User: A lysine ringed by acidic binder side chains marks this site on a Streptomyces nucleic acid-binding protein.

The target is: MATTYDFPSDLRAGQEELHQVRAELSALLKRLPWSVAPLDGFSDTEGWRPVERPASPGWTEDEQAEVEKLRRREHELAVFVTGHRFWAEVEAGERVEARMRLKHEPPPEP

The starting minibinder is: GLYKKLYDYVKEEFEDQGLEDNYFLFNAIIKRLKRMEKNGASEKEMVDFVEFMVRFLYSLAAQ

This is the structural model for those sequences.
């Protein structure tokens, strides 16, 4: 490879946790009802395409708190990774490539 | 080239933050980036702009 970046261990760990938090958040959101608030279902058959929306029980307080916790952690990690001092040490013309390399670096094996 | 790398980075950051449907903001950033390249902006200037805009996206997500 023309370029190999020696990312600091705290930066690698932050990116790894960011990836894990994003995966956890995505999986959680897929399991949750489509709306946070409880909503009745409805059907609309008068348009070009019939629309049917199922009822939603909404999210419990615990589910809302879990999503909020994950979003807060995601934001903290994203700010830490993108604002890390390491990036100032990378030549400007290579910096974005380095950022993309970190984001796509495979996780270390146990 | 550099424009393509910056384009891909911005696009991925939009996707990561769930902003892939905000076409207006994405296109505004990309059009300005292309204009900068066309007008002879340095690599540093283009990279700095993109990094600033990505940081701005995180500021929006905090609200």
């Amino acid at each position: 490879m023309a370029t190999t970046y020696d990312f600091p261990s705290d930066l690698r760990a932050g990116q790894e946790e960011l990836h894990q938090v994003r995966a956890e958040l995505s999986a959680l959101l897929k399991r949750l009802p489509w709306s946070v608030a409880p909503l009745d279902g409805f059907s609309d058959t008068e348009g070009w395409r019939p629309v049917e929306r199922p009822a939603s029980p909404g999210w419990t307080e615990d589910e809302q708190a879990e999503v909020e916790k994950l979003r807060r952690r995601e934001h903290e990690l994203a700010v830490f990774v993108t604002g890390h001092r390491f990036w100032a040490e990378v030549e400007a013309g290579e910096r974005v490539e380095a950022r993309m390399r970190l984001k796509h670096e495979p996780p270390p094996e146990p | 080239g550099l424009y393509k790398k910056l384009y891909d980075y911005v696009k991925e950051e939009f996707e990561d933050q769930g902003l892939e449907d905000n076409y207006f903001l994405f296109n505004a950033i990309i059009k300005r980036l292309k204009r900068m390249e066309k007008n002879g902006a340095s690599e540093k200037e283009m990279v700095d702009f993109v990094e600033f805009m990505v940081r701005f996206l995180y500021s929006l997500a905090a609200q």

How do they meet?

Expert: That lysine is target K103. Binder helix 1 runs past it and target V96, M100 and R22, while helix 3 meets target R95, R99, A78 and T82. All structures and outcomes here are computed, with no experiment to confirm them.

User: Binder E12 in helix 1 touches target M100 and K103 and hydrogen-bonds to H104. In helix 3, K44 meets target A92 and A62 grazes target H75. Do E12->I, K44->H and A62->L do anything to binding?

Expert: Yes, they greatly weaken predicted binding, leaving no reliable pose. Isoleucine cannot make glutamate's hydrogen bond, which may contribute.

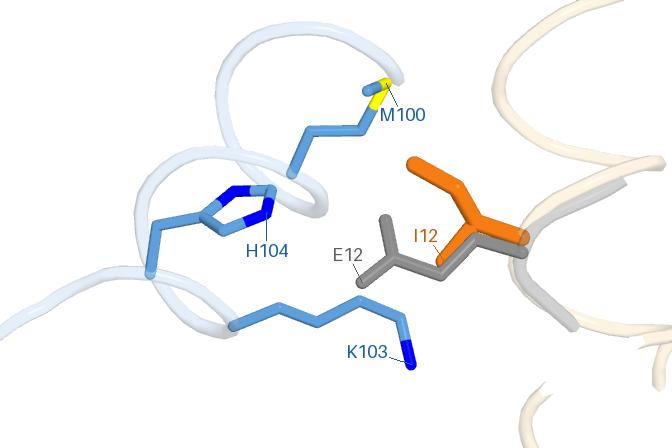
E12->I, with the old side chain gray, the new one orange, and target M100, K103 and H104 blue. Dashes in these pictures mark polar contacts in a single prediction; only those that persist from model to model count as bonds in the text.

User: Binder E13 pairs with target K103, and D16 with target R22 and K103. Binder Y58 rests on target A78 and T82, with a backbone hydrogen bond to H75. Is the mutant with E13->D, D16->N, K44->E and Y58->L an improvement or a regression?

Expert: A large predicted regression, with no dependable placement. Shortening one acid and neutralizing another probably disrupts their salt bridges.

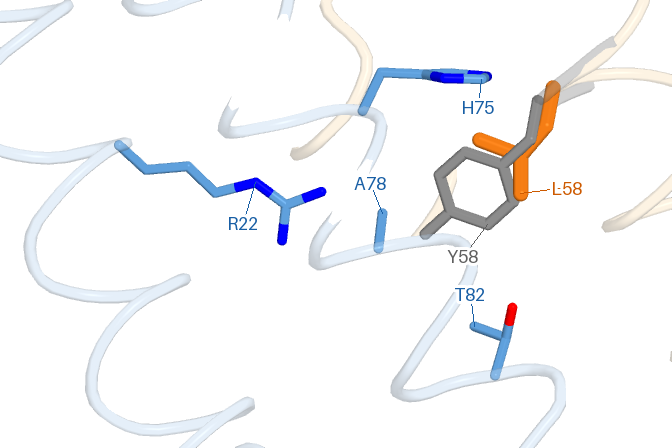
Y58L overlaid on the parent's pose, near target R22, H75, A78 and T82.

User: Binder L2 brushes target G93, and E51 in helix 3 forms salt bridges with target R95 and R99. Explain what L2->F, E12->W, E51->L and A62->E do.

Expert: They severely impair modelled binding, and the pose becomes uncertain. Hydrophobic replacements for two acids plausibly suit this basic surface poorly.

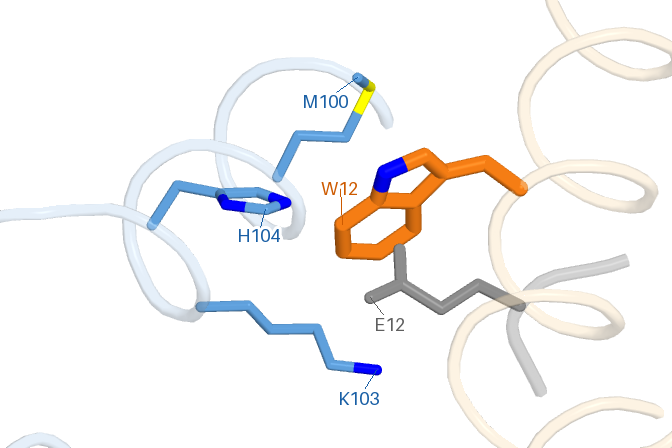
E12->W beside target M100, K103 and H104.

User: Binder loop residues E20 and N22, and M46 in helix 3, make no lasting target contact. Is the effect of E20->K, N22->H and M46->E positive, negative or null?

Expert: About null in the prediction, so the parent sequence stays. The replacements also sit clear of the target, which probably explains the tolerance.

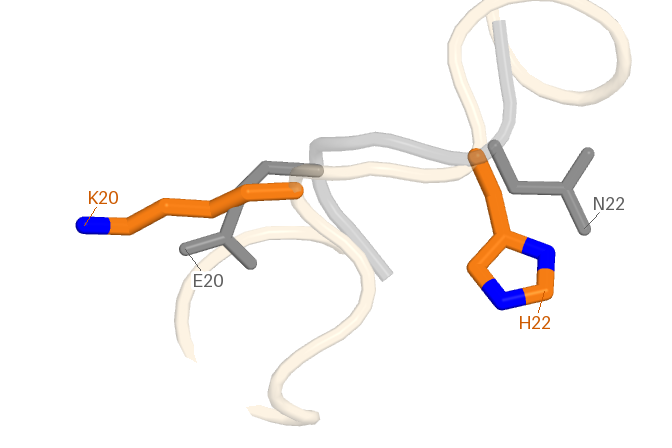
E20->K and N22->H, with no target residue near enough to draw.

User: Do D16->Q and E51->Y, at the acids paired with target arginines, change binding when combined with A62->D?

Expert: Yes, predicted binding is much weaker, and no clear pose emerges. Neither glutamine nor tyrosine supplies negative charge, so both helices may lose an anchor.

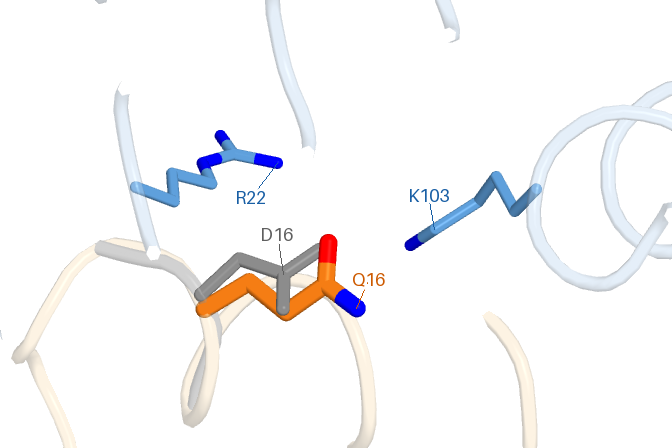
D16->Q overlaid on the parent's pose, near target R22 and K103.

User: Binder Y9 in helix 1 lies against target V96, R99 and M100. Is Y9->P with E13->Y a step forward or back?

Expert: A long step back in the prediction, without a trustworthy pose. Proline removes the aromatic ring and may distort the helix, while tyrosine at 13 cannot form a salt bridge.

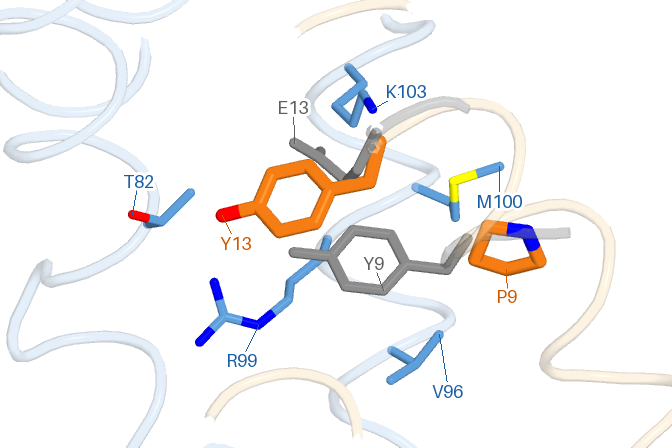
Y9->P and E13->Y overlaid on the parent's pose, near target T82, V96, R99, M100 and K103.

User: Binder Y23 in helix 2 has no regular target partner. Explain what Y23->P does together with Y58->I, over target A78 and T82.

Expert: They enhance predicted binding, and both enter the parent sequence. I58 keeps that packing without the backbone hydrogen bond to target H75. A compact hydrophobe may fit these small residues well, though the proline could also contribute.

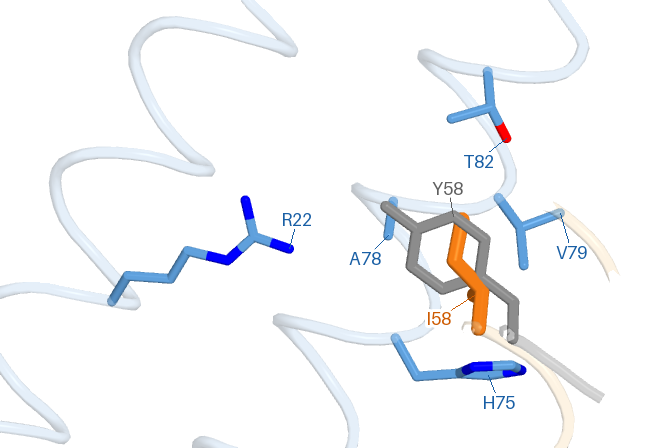
Y58->I among target R22, H75, A78, V79 and T82.

User: Binder D8 in helix 1 skims target M100, and E12 now also pairs with target K103. Is the effect of D8->K, E12->Y and E51->N positive, negative or null?

Expert: Strongly negative for computed affinity, with the pose unresolved. Removing three acids and adding a lysine likely erodes attraction to this positive site.

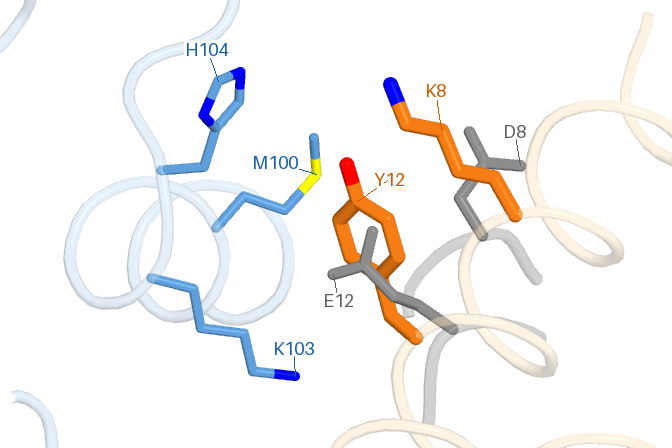
E12->Y and D8->K near target M100, K103 and H104.

User: Binder Q17 in helix 1 just reaches target R22. Do D8->W, Q17->W and K44->E do anything at all?

Expert: Yes, they strengthen predicted binding, and all are carried forward. W17 lies against target E74 and A78, W8 only skims target M100, and E44 still meets target A92. Binder E51 loses its packing against target R95 but keeps the salt bridge. Added burial at 17 or more favorable charge at 44 could explain the gain.

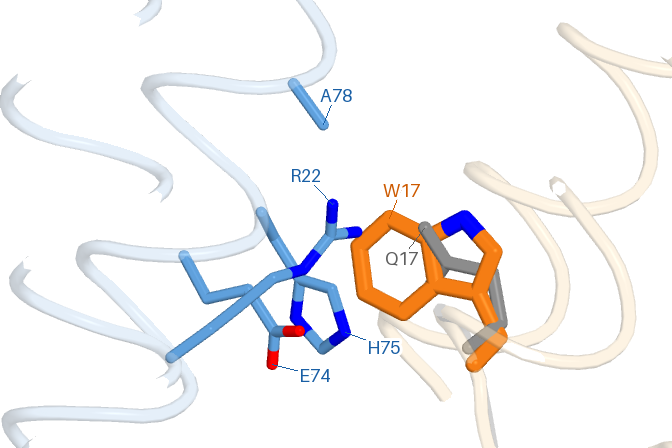
Q17->W near target R22, E74, H75 and A78.

User: Binder L6 in helix 1 contacts target V96, and A62 now rests on target H75. Do L6->Y, E12->D, E13->K and A62->L improve on the parent sequence or regress?

Expert: They regress sharply in the prediction. Y6, D12 and L62 keep similar partners, but K13 puts positive charge beside target K103, making repulsion a likely cause. Binder K5 also loses its salt bridge to target E97, while K5 and E43 gain contact with target G93.

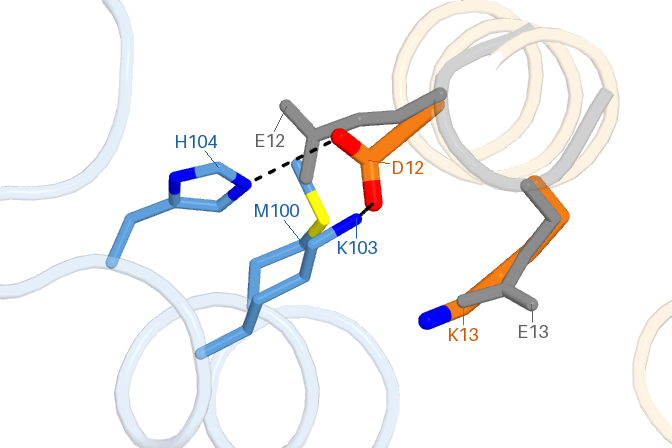
E12->D and E13->K beside target M100, K103 and H104.

User: Binder E43 in helix 3 grazes target G93, and W17 covers target E74 and A78. Explain what E12->W, W17->R and E43->T do.

Expert: They badly impair expected binding, and no convincing pose remains. Losing E12's polar contacts may hurt, as may placing arginine near target R22.

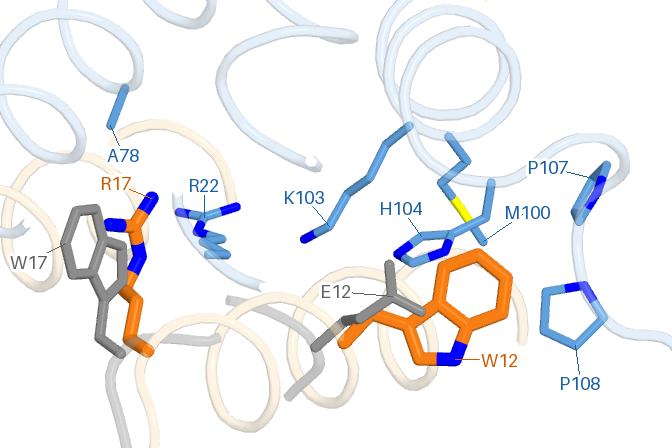
E12->W and W17->R with target R22, A78, M100, K103 and H104.

User: Binder E12 and D16 both pair with target K103. Is the effect of E12->Q with D16->E positive, negative or null?

Expert: Negative for predicted affinity. Q12 keeps contact with target M100 and the hydrogen bond to H104 but loses the salt bridge, while E16 retains its bridges. Reduced charge or the longer side chain at 16 could be responsible.

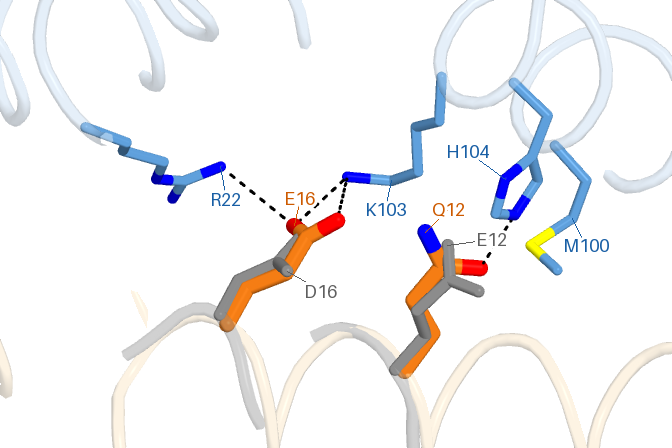
E12->Q and D16->E near target R22, M100, K103 and H104.

User: Binder W8 and E43 only brush target M100 and G93, respectively. Do W8->D and E43->D do anything?

Expert: Not really; the mutant is predicted to be neutral, and the parent sequence stays. Both contacts remain marginal, suggesting that tryptophan at 8 adds little.

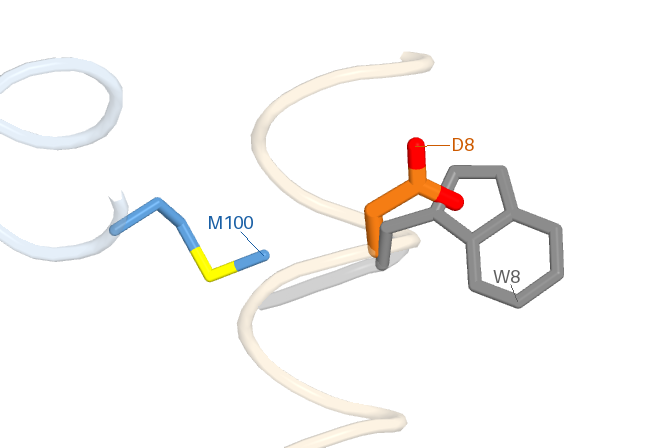
W8->D beside target M100.

User: Is E12->S with E13->Y, at the neighboring acids facing target K103, an improvement or a regression?

Expert: A large computed regression. S12 touches only target M100, and Y13 leans on target T82 and K103. That packing apparently cannot replace the lost salt bridges and the hydrogen bond to target H104.

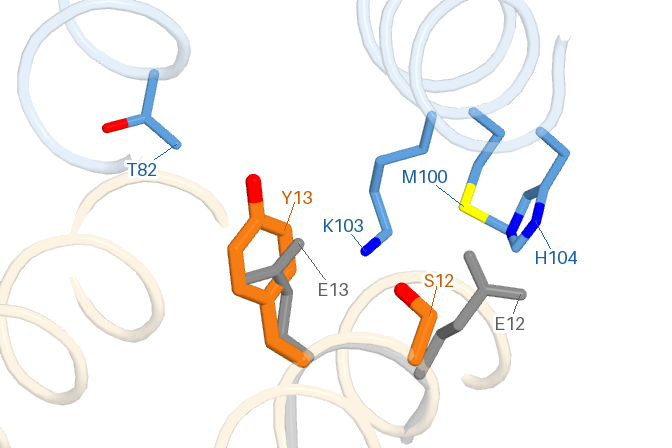
E12->S and E13->Y near target T82, M100, K103 and H104.

User: Binder E51 bridges target R95 and R99 and lies along the latter. Explain what W8->V and E51->D do.

Expert: They impair predicted binding. V8 hardly reaches target M100. D51 keeps the salt bridges but loses packing against target R99, although binder V47 gains contact with target R95. Glutamate's length may matter alongside its charge.

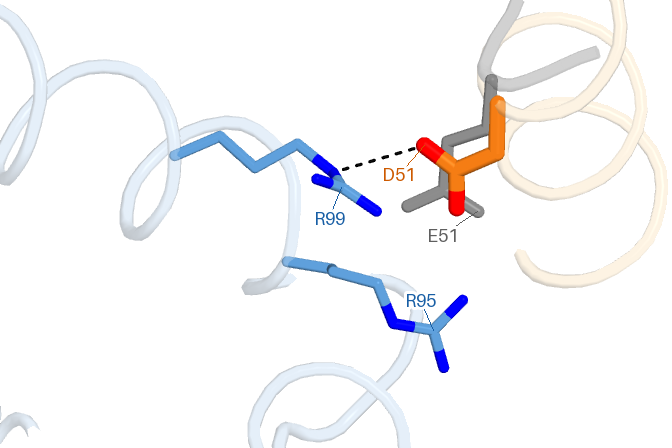
E51->D facing target R95 and R99.

User: Binder F14 in helix 1 has no persistent target contact, L6 meets target V96, and W17 covers target E74 and A78. Is the effect of L6->A, W8->D, F14->M and W17->N positive, negative or null?

Expert: Positive for predicted affinity, and all four are kept. N17 hydrogen-bonds to target R22, A6 and D8 make only glancing contacts, and M14 has no steady partner. Binder Y9 gains packing against target K103, and V47 against target R95, while E12 loses its salt bridge. The new hydrogen bond or a subtle resettling may help, but no single mutation can take the credit.

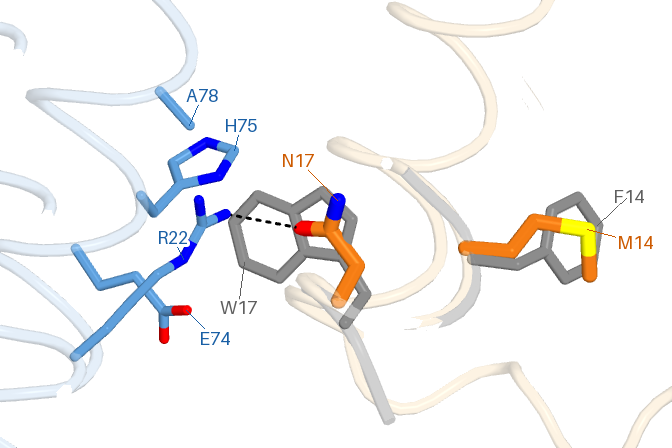
W17->N and F14->M near target R22, E74, H75 and A78.

User: Which design comes out best, and what does this target want?

Expert: That last mutant is predicted to bind far better than the start. It carries L6->A, F14->M, Q17->N, Y23->P, K44->E and Y58->I.

Its sequence is: GLYKKAYDYVKEEMEDNGLEDNPFLFNAIIKRLKRMEKNGASEEEMVDFVEFMVRFLISLAAQ

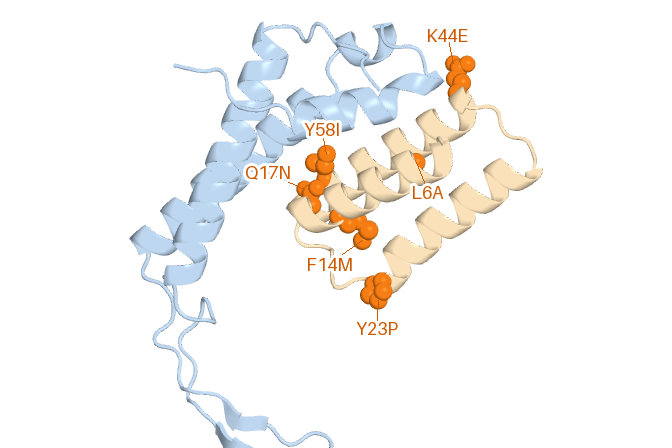
The final complex, with the target pale blue, the binder pale orange and side chains changed from the start as orange spheres.

The predictions favor acids facing the target's basic residues: binder E13 and D16 around target K103 and R22, and a full-length glutamate at 51 for target R95 and R99. They also favor glutamate at 12, against target M100 and H104. Every mutant replacing one of these acids fares worse, though always with other mutations present.

Around them, the best model places aromatic Y9 across target V96, R99, M100 and K103, compact I58 on target A78 and T82, polar N17 at target R22, and positive K5 at target E97. Binder position 8 and the tested loop positions appear tolerant. The changes to avoid are positive charge beside target K103, neutral or bulky replacements for the key acids, and probably proline within helix 1.